# A nanobody interface on a bacterial acyl carrier protein

The nanobody covered a mostly helical face of a bacterial acyl carrier protein, where exposed hydrophobic side chains lay among charged ones. Every structure and outcome here was computed, and none was confirmed by experiment.

Target: MSTSDTVRSILVSKVYVEVPINEMDDDAGLRDDFGVDSLGFVELRAQLEDTFGIEIEDDDFNADNFSTIANIVGYVDRVKNGDAVGAPSTAQNT

Starting nanobody: QVQLVESVGGLVQPGDSLRLSCAASGPVRYILEMAWFRQVPGKEREFVSHIKLMFGTDYADSVEGRFTISRDSAKRTVYLQMNTLAPEDTAAYYCAASTTLPEDTDYSGEYDSWGQGTLVTVSS

Predicted complex (target, then binder):
């Protein structure tokens, strides 16, 4: 399951976005198009950390990184790669 | 629970500026929004401004254009820049936060953490 598919699943099952998964454009706004509120963003942060085994720093928990599905996927992939510093080279294929 | 500490207020003249700060400590990652309220003794506490996670800022009509709320997330401090102060701005100013906790599924949309307040006096 891709990072993008996992993020969409979290938005539906844990954040309770009412947009069907097949209608979630990667570039649509979580706030403006999916209706995610402040509580939804806090839940999303917690679910991303738990699901991907990452720590999202307070400075990174911002609109630039969390505005769209594409931005969230890009952020998660960067943190997974940064968290794998010193790990086997195959970590980057996940 | 989040703890909030406001900066010292002051006595100023009409037309002056003053900047208040509010430092948050404790489980700050669960803050949904931070806000400023004010209260004249004997009157009800009134909303001044808030900054919501991911949604930006809003202001009471009486202060819009004169006051600016901002946040320094690295220090977990919210600020209130008060410009063009007038005697009607004299009040105790309170910092507040709305939070949710990871072990408590009962979320509050109301402010559940409050500072002790700081007095701002604008001479008449």
């Amino acid at each position: 399951m891709s990072t993008s598919d996992t993020v969409r699943s979290i938005l539906v099952s844990k954040v309770y976005v009412e947009v069907p998964i097949n209608e979630m454009d990667d570039d649509a706004g979580l706030r403006d198009d999916f209706g995610v509120d402040s509580l939804g963003f806090v839940e999303l942060r917690a679910q991303l950390e738990d699901t991907f085994g990452i720590e999202i720093e307070d400075d990174d928990f911002n609109a630039d990184n969390f505005s769209t599905i594409a931005n969230i996927v890009g952020y998660v992939d960067r943190v997974k790669n940064g968290d794998a510093v010193g790990a086997p080279s195959t970590a980057q294929n996940t | 629970q989040v703890q909030l500490v406001e900066s010292v207020g002051g006595l100023v003249q009409p037309g002056d500026s003053l900047r208040l700060s509010c430092a948050a400590s404790g489980p700050v990652r669960y803050i949904l929004e931070m806000a400023w309220f004010r209260q004249v003794p004997g009157k009800e506490r009134e909303f001044v401004s808030h900054i919501k996670l991911m949604f930006g800022t809003d202001y009471a009509d009486s202060v819009e254009g004169r006051f600016t709320i901002s946040r320094d997330s690295a220090k977990r401090t919210v600020y209130l820049q008060m410009n063009t102060l007038a005697p009607e701005d004299t009040a105790a100013y309170y910092c507040a936060a709305s939070t949710t906790l990871p072990e408590d599924t009962d979320y509050s949309g109301e402010y559940d953490s409050w500072g002790q307040g700081t007095l701002v006096t604008v001479s008449s």

Numbering ran sequentially along each chain, not by an antibody scheme. All mutations were in the binder, and each design was built on and compared with the current lead, initially the starting nanobody.

## The binding loops and the helical face

The first design combined arginine 29 to histidine, lysine 52 to glutamine, leucine 53 to alanine and tyrosine 107 to leucine, and scored below the current lead. In CDR1, Arg29 had formed a salt bridge with target Glu49 and rested against target Arg45 despite their like charges. In CDR2, Leu53 had packed against target Phe61. The shorter replacements may have lost both contacts, but the variant could not be placed reliably.

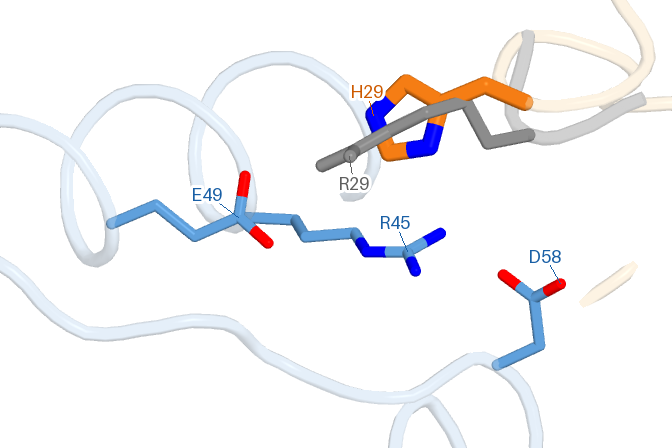
Arginine 29 to histidine on the earlier pose near target Arg45, Glu49 and Asp58, with the old side chain gray, the new one orange and the target blue. Throughout, dashed lines are the polar contacts of just the one model drawn; only those that persist from model to model count as bonds in the text.

Threonine 105 to proline with tyrosine 111 to phenylalanine was predicted to be tolerated, leaving the current lead in place. Neither CDR3 position touched the target steadily before or after, although binder Thr100 lost contact with target Leu39.

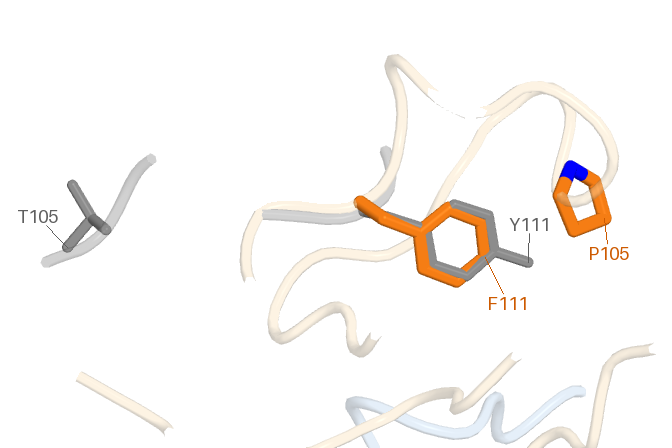
Threonine 105 to proline and tyrosine 111 to phenylalanine, with no target residue close enough to draw.

Arginine 29 to lysine, leucine 32 to arginine, leucine 53 to arginine and phenylalanine 55 to methionine were together predicted to weaken binding greatly. No dependable pose emerged. Leu32 had lain against target Ser38, Leu39 and Val42, so both new arginines brought charge to largely nonpolar sites, a plausible cost.

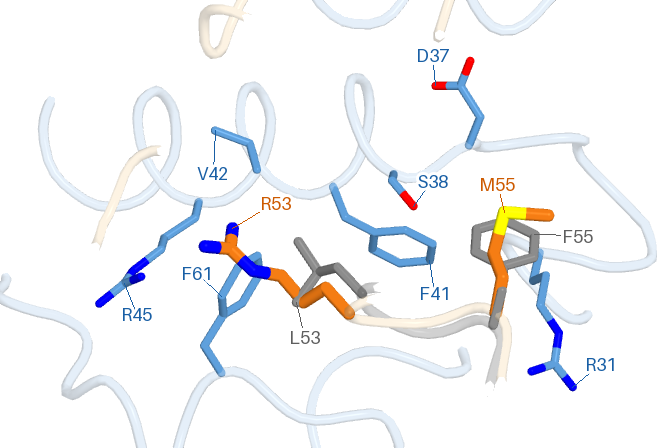
Leucine 53 to arginine and phenylalanine 55 to methionine, overlaid near target Arg31, Asp37, Phe41 and Phe61.

The calculation disfavored arginine 29 to leucine, aspartate 58 to asparagine and tyrosine 107 to arginine, and left the pose uncertain. Leucine could not form the salt bridge to target Glu49, perhaps the main loss, since binder Asp58 had made no steady contact and Tyr107 had only grazed target Leu39.

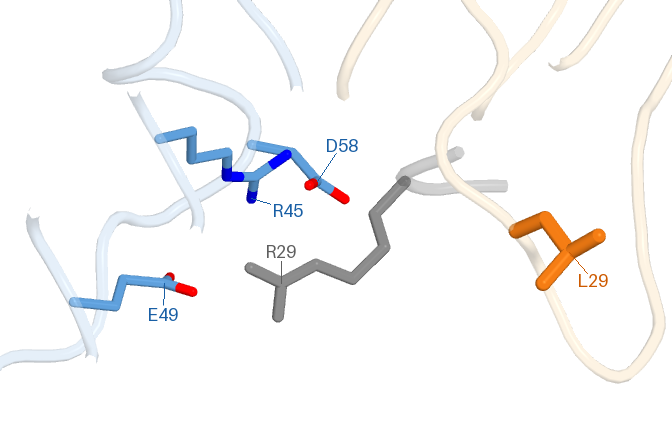
Arginine 29 to leucine, overlaid near target Arg45, Glu49 and Asp58.

## The surface around target Asp37 and Ser38

Isoleucine 31 to valine with phenylalanine 55 to methionine scored far above the current lead and replaced it. Met55 kept the ring's contacts with target Arg31 and Asp37, though not Phe41, while Val31 lost a faint contact with target Val42, which binder Tyr30 now covered. Binder Met54 gave up a backbone hydrogen bond to target Arg31 and contact with Ala63. Flexible methionine may have fitted better than a rigid ring, but the contacts did not explain so large a gain.

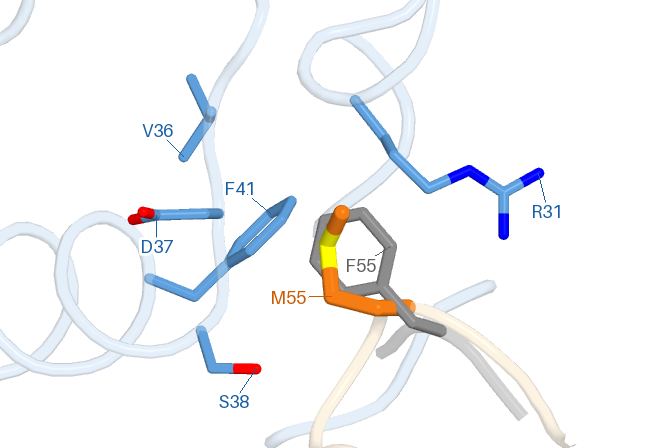
Phenylalanine 55 to methionine beside target Arg31, Asp37 and Phe41.

Tyrosine 30 to asparagine, leucine 32 to lysine, leucine 53 to phenylalanine and glycine 56 to serine were predicted to be very damaging. The binder had no reliable placement. Polar groups replaced the side chains covering target Val42 and Leu39, and a bulkier ring may have crowded target Phe61.

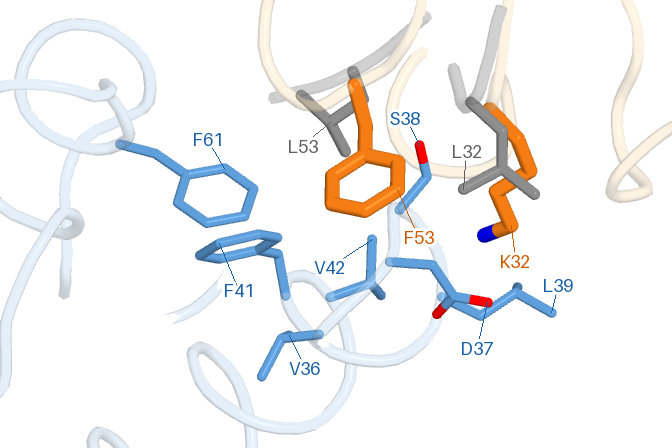
Leucine 53 to phenylalanine and leucine 32 to lysine, overlaid near target Leu39, Val42 and Phe61.

A design carrying leucine 32 to arginine, methionine 55 to glutamate and glutamate 103 to phenylalanine scored far below the current lead. Its pose was unresolved. Glu103 had made no steady contact, so likelier causes were charge against target Leu39 and repulsion between Glu55 and target Asp37.

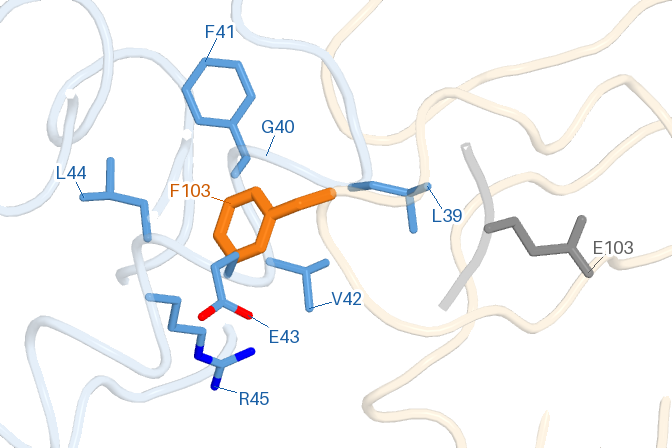
Glutamate 103 to phenylalanine, overlaid near target Leu39, Val42 and Glu43.

Leucine 32 to serine, lysine 52 to asparagine and methionine 55 to serine were predicted to diminish binding sharply. Lys52 had only brushed target Ser38, whereas the serines removed two substantial packing side chains. That may explain why no convincing complex formed.

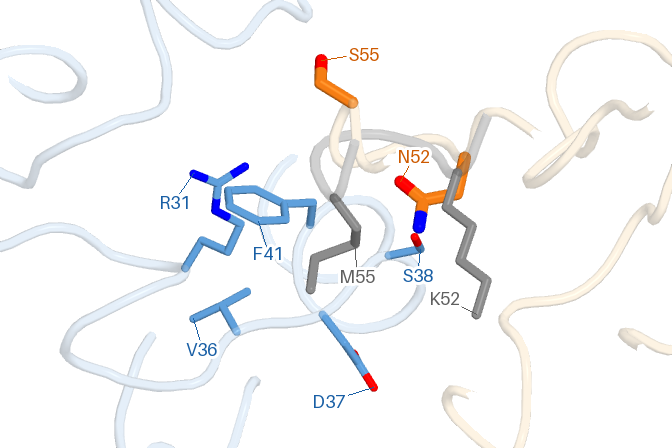
Methionine 55 to serine and lysine 52 to asparagine, overlaid near target Arg31, Asp37 and Ser38.

The calculation strongly disfavored methionine 55 to asparagine, glutamate 103 to proline and threonine 105 to arginine. The binder shifted, and Asn55 left target Arg31 and Asp37 to graze Ala63. Binder Leu53 and Met54 gained contacts, but Tyr30 left target Val42. Both CDR3 positions remained unengaged, suggesting that the short, polar asparagine was a poor substitute.

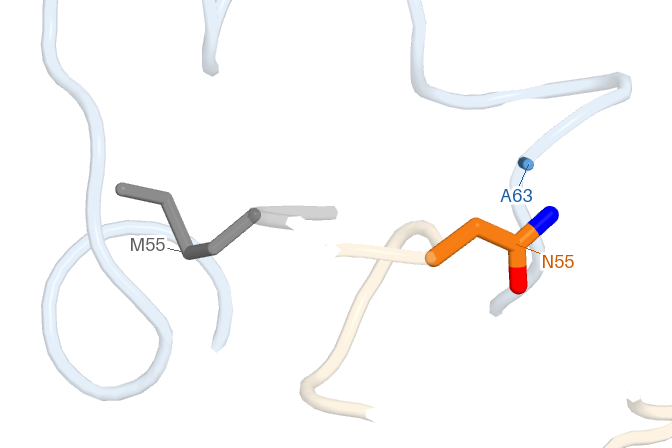
Methionine 55 to asparagine in the new pose, beside target Ala63.

## The interface rim and target Phe61

Valine 31 to isoleucine, glutamate 33 to aspartate and leucine 53 to threonine were predicted to strengthen binding, and this design became the current lead. The smaller Thr53 kept leucine's backbone hydrogen bond to target Ser38 and its packing against Phe61. Restored Ile31 lightly touched target Val42, Tyr30 stopped packing there, and Asp33 made no steady contact. These changes offered no clear cause for the gain.

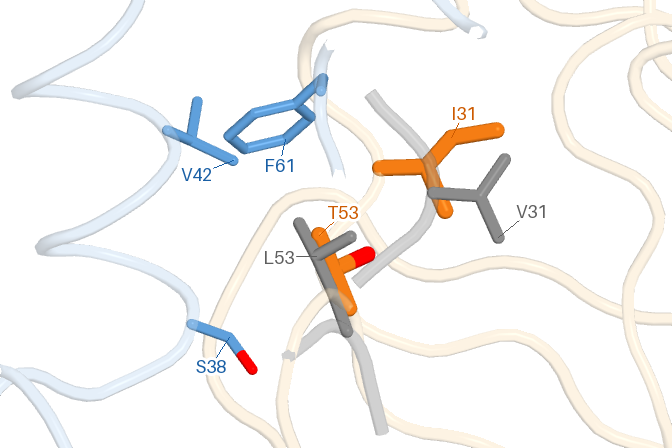
Leucine 53 to threonine and valine 31 to isoleucine beside target Ser38, Val42 and Phe61.

Proline 102 to valine with glycine 109 to aspartate was predicted to be advantageous and was carried forward. Neither position contacted the target steadily, but binder Leu101 gained packing against target Asp37, while framework Ala74 lost contact with target Asp59. Removing the proline may have let CDR3 settle differently.

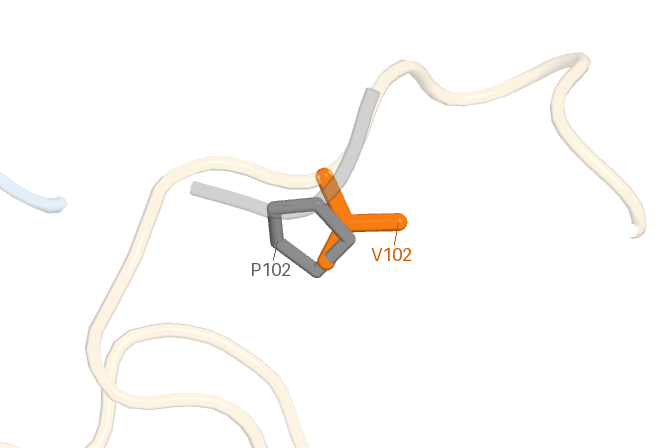
Proline 102 to valine, with no target residue close enough to draw.

Threonine 53 to leucine with methionine 55 to phenylalanine scored far below the current lead. Met55 had by then reached target Arg31, Asp37, Ser38 and Phe41, and restoring both starting residues left no trustworthy pose. The bulkier pair may have suited this surface less well.

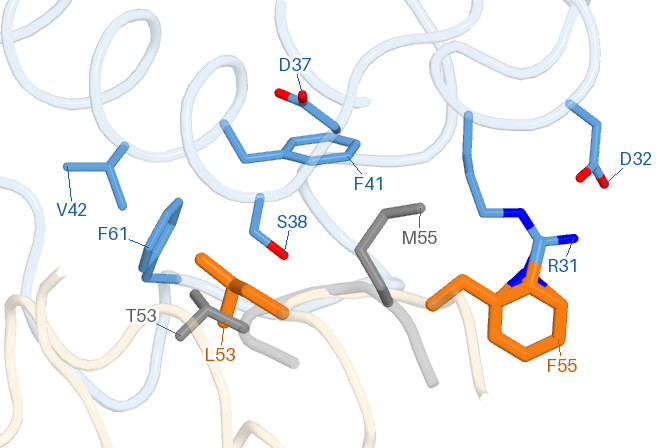
Methionine 55 to phenylalanine and threonine 53 to leucine near target Arg31, Asp37, Phe41 and Phe61.

Tyrosine 30 to isoleucine, threonine 100 to serine, glutamate 103 to serine and aspartate 106 to alanine were predicted to boost binding, giving a new current lead. Ile30 only skimmed target Val42, as tyrosine had, and the CDR3 positions made no steady contacts. Binder Arg29 added a salt bridge to target Asp58. Shedding two negative charges may also have helped against this acidic protein.

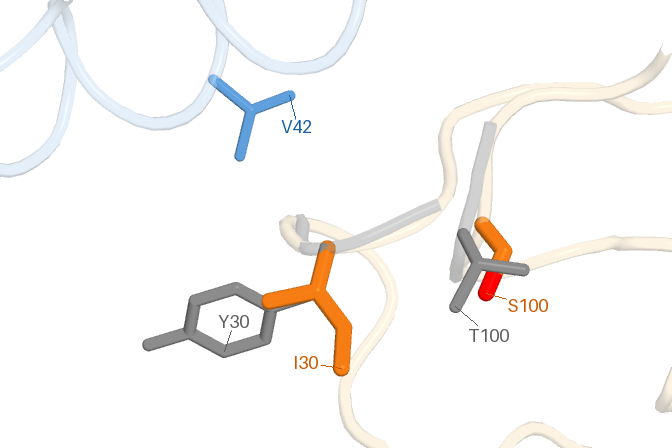
Tyrosine 30 to isoleucine and threonine 100 to serine, with target Val42.

## The surfaces at target Leu39 and Phe41

Leucine 32 to glycine with leucine 101 to lysine was predicted to weaken binding severely. Both leucines had packed against target Leu39. Deleting one side chain and charging the other probably stripped that hydrophobic cover, and the pose became uncertain.

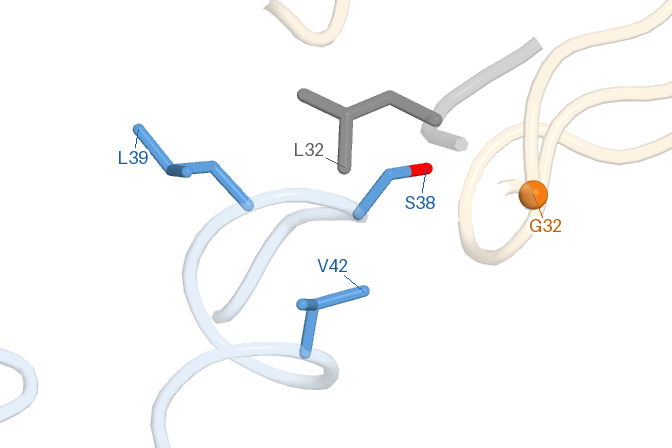
Leucine 32 to glycine, overlaid near target Ser38, Leu39 and Val42.

Arginine 29 to asparagine, leucine 32 to histidine and lysine 52 to threonine were heavily disfavored by the calculation. No clear binding mode remained. Neutral asparagine could not keep the salt bridges to target Glu49 and Asp58, and polar histidine was presumably a poor partner for target Leu39 and Val42.

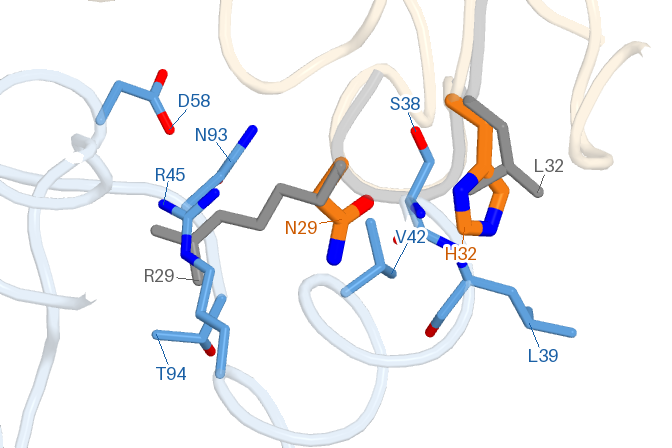
Arginine 29 to asparagine and leucine 32 to histidine, overlaid near target Leu39, Val42, Arg45 and Asp58.

The design with arginine 29 to tyrosine and methionine 54 to tryptophan scored far below the current lead and lacked a dependable pose. Met54 had nestled among target Phe41, Phe61, Asn62 and Phe66, where tryptophan may have been too large. The loss of Arg29's charge could equally have been responsible.

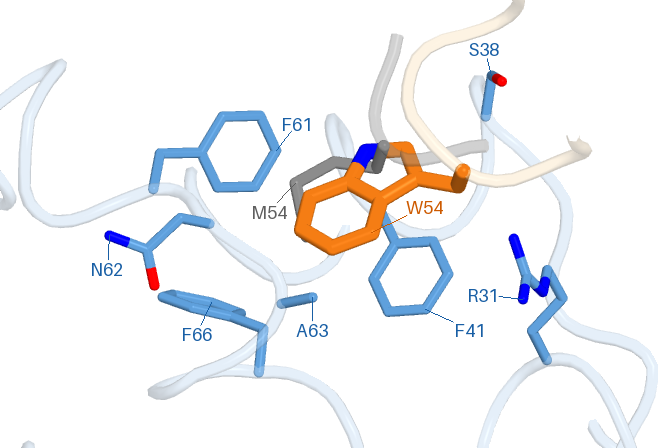
Methionine 54 to tryptophan near target Phe41, Phe61, Asn62 and Phe66.

Threonine 53 to leucine, methionine 55 to glycine, threonine 105 to tyrosine and serine 108 to proline were predicted to be highly damaging. Leu53 held on to target Ser38 and Phe61, but Gly55 retained only a faint touch on target Arg31, a likely cost. The CDR3 mutations made no steady contact. The binder shifted, gaining hydrogen bonds elsewhere while Leu32 lost target Val42.

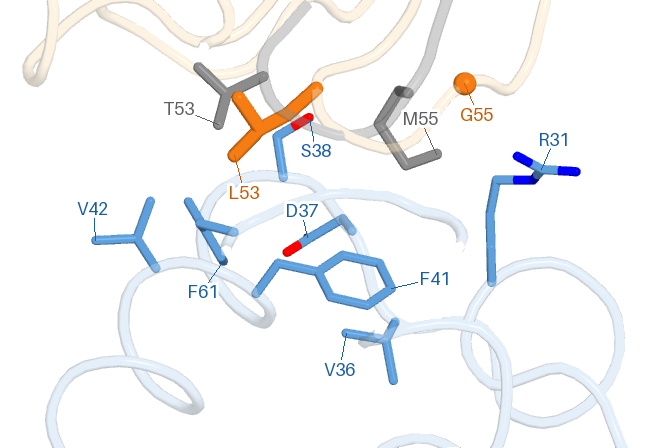
Threonine 53 to leucine and methionine 55 to glycine near target Arg31, Ser38 and Phe61.

Threonine 53 to leucine, methionine 55 to phenylalanine, aspartate 58 to asparagine and serine 100 to threonine were predicted to diminish binding. Leu53 matched threonine's contacts, and Phe55 kept methionine's except target Ser38, while positions 58 and 100 stayed unengaged. Binder Met54 regained its hydrogen bond to target Arg31. The leucine and phenylalanine pair thus held a pose here, yet again trailed threonine and methionine.

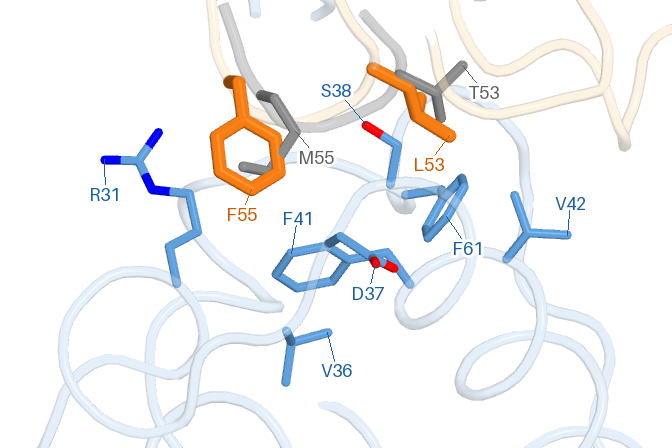
Methionine 55 to phenylalanine and threonine 53 to leucine beside target Arg31, Ser38, Phe41 and Phe61.

## What the target wants from a binder

The best design was the one that introduced Ile30, Ser100, Ser103 and Ala106, while inheriting Asp33, Thr53, Met55, Val102 and Asp109. It scored far above the start, with a confidently predicted interface.

Final nanobody: QVQLVESVGGLVQPGDSLRLSCAASGPVRIILDMAWFRQVPGKEREFVSHIKTMMGTDYADSVEGRFTISRDSAKRTVYLQMNTLAPEDTAAYYCAASTSLVSDTAYSDEYDSWGQGTLVTVSS

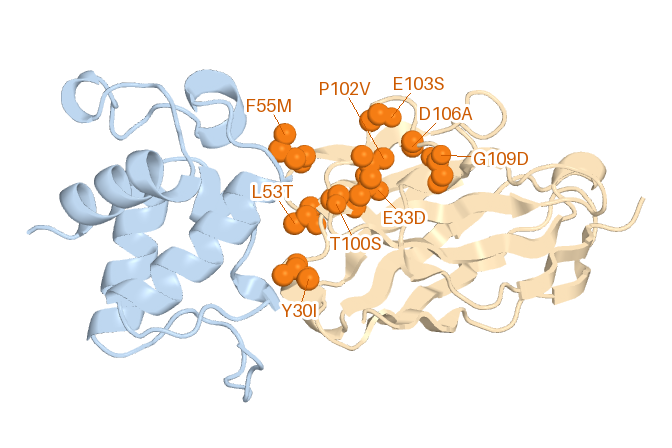
The final complex, with the target pale blue, the binder pale orange and side chains differing from the start as orange spheres.

The predictions favored a hydrophobic center with salt bridges at its edge, although no mutation was tested alone. Binder Leu32 and Leu101 covered target Leu39, and Met54 lay among target Phe41, Phe61 and Phe66. Position 55 suited flexible methionine against target Arg31, Asp37, Ser38 and Phe41. Position 53 suited compact threonine, touching target Phe61 while its backbone bonded to Ser38. Positively charged Arg29 paired with target Glu49 and Asp58, and framework Arg76, never varied, also paired with Asp58.

The predictions argued against replacing Arg29, against charged, polar or tiny residues at 32 and 55, and, more tentatively, against large rings at 53 to 55 or charge at 101. CDR3 positions without direct contacts left the most room for change.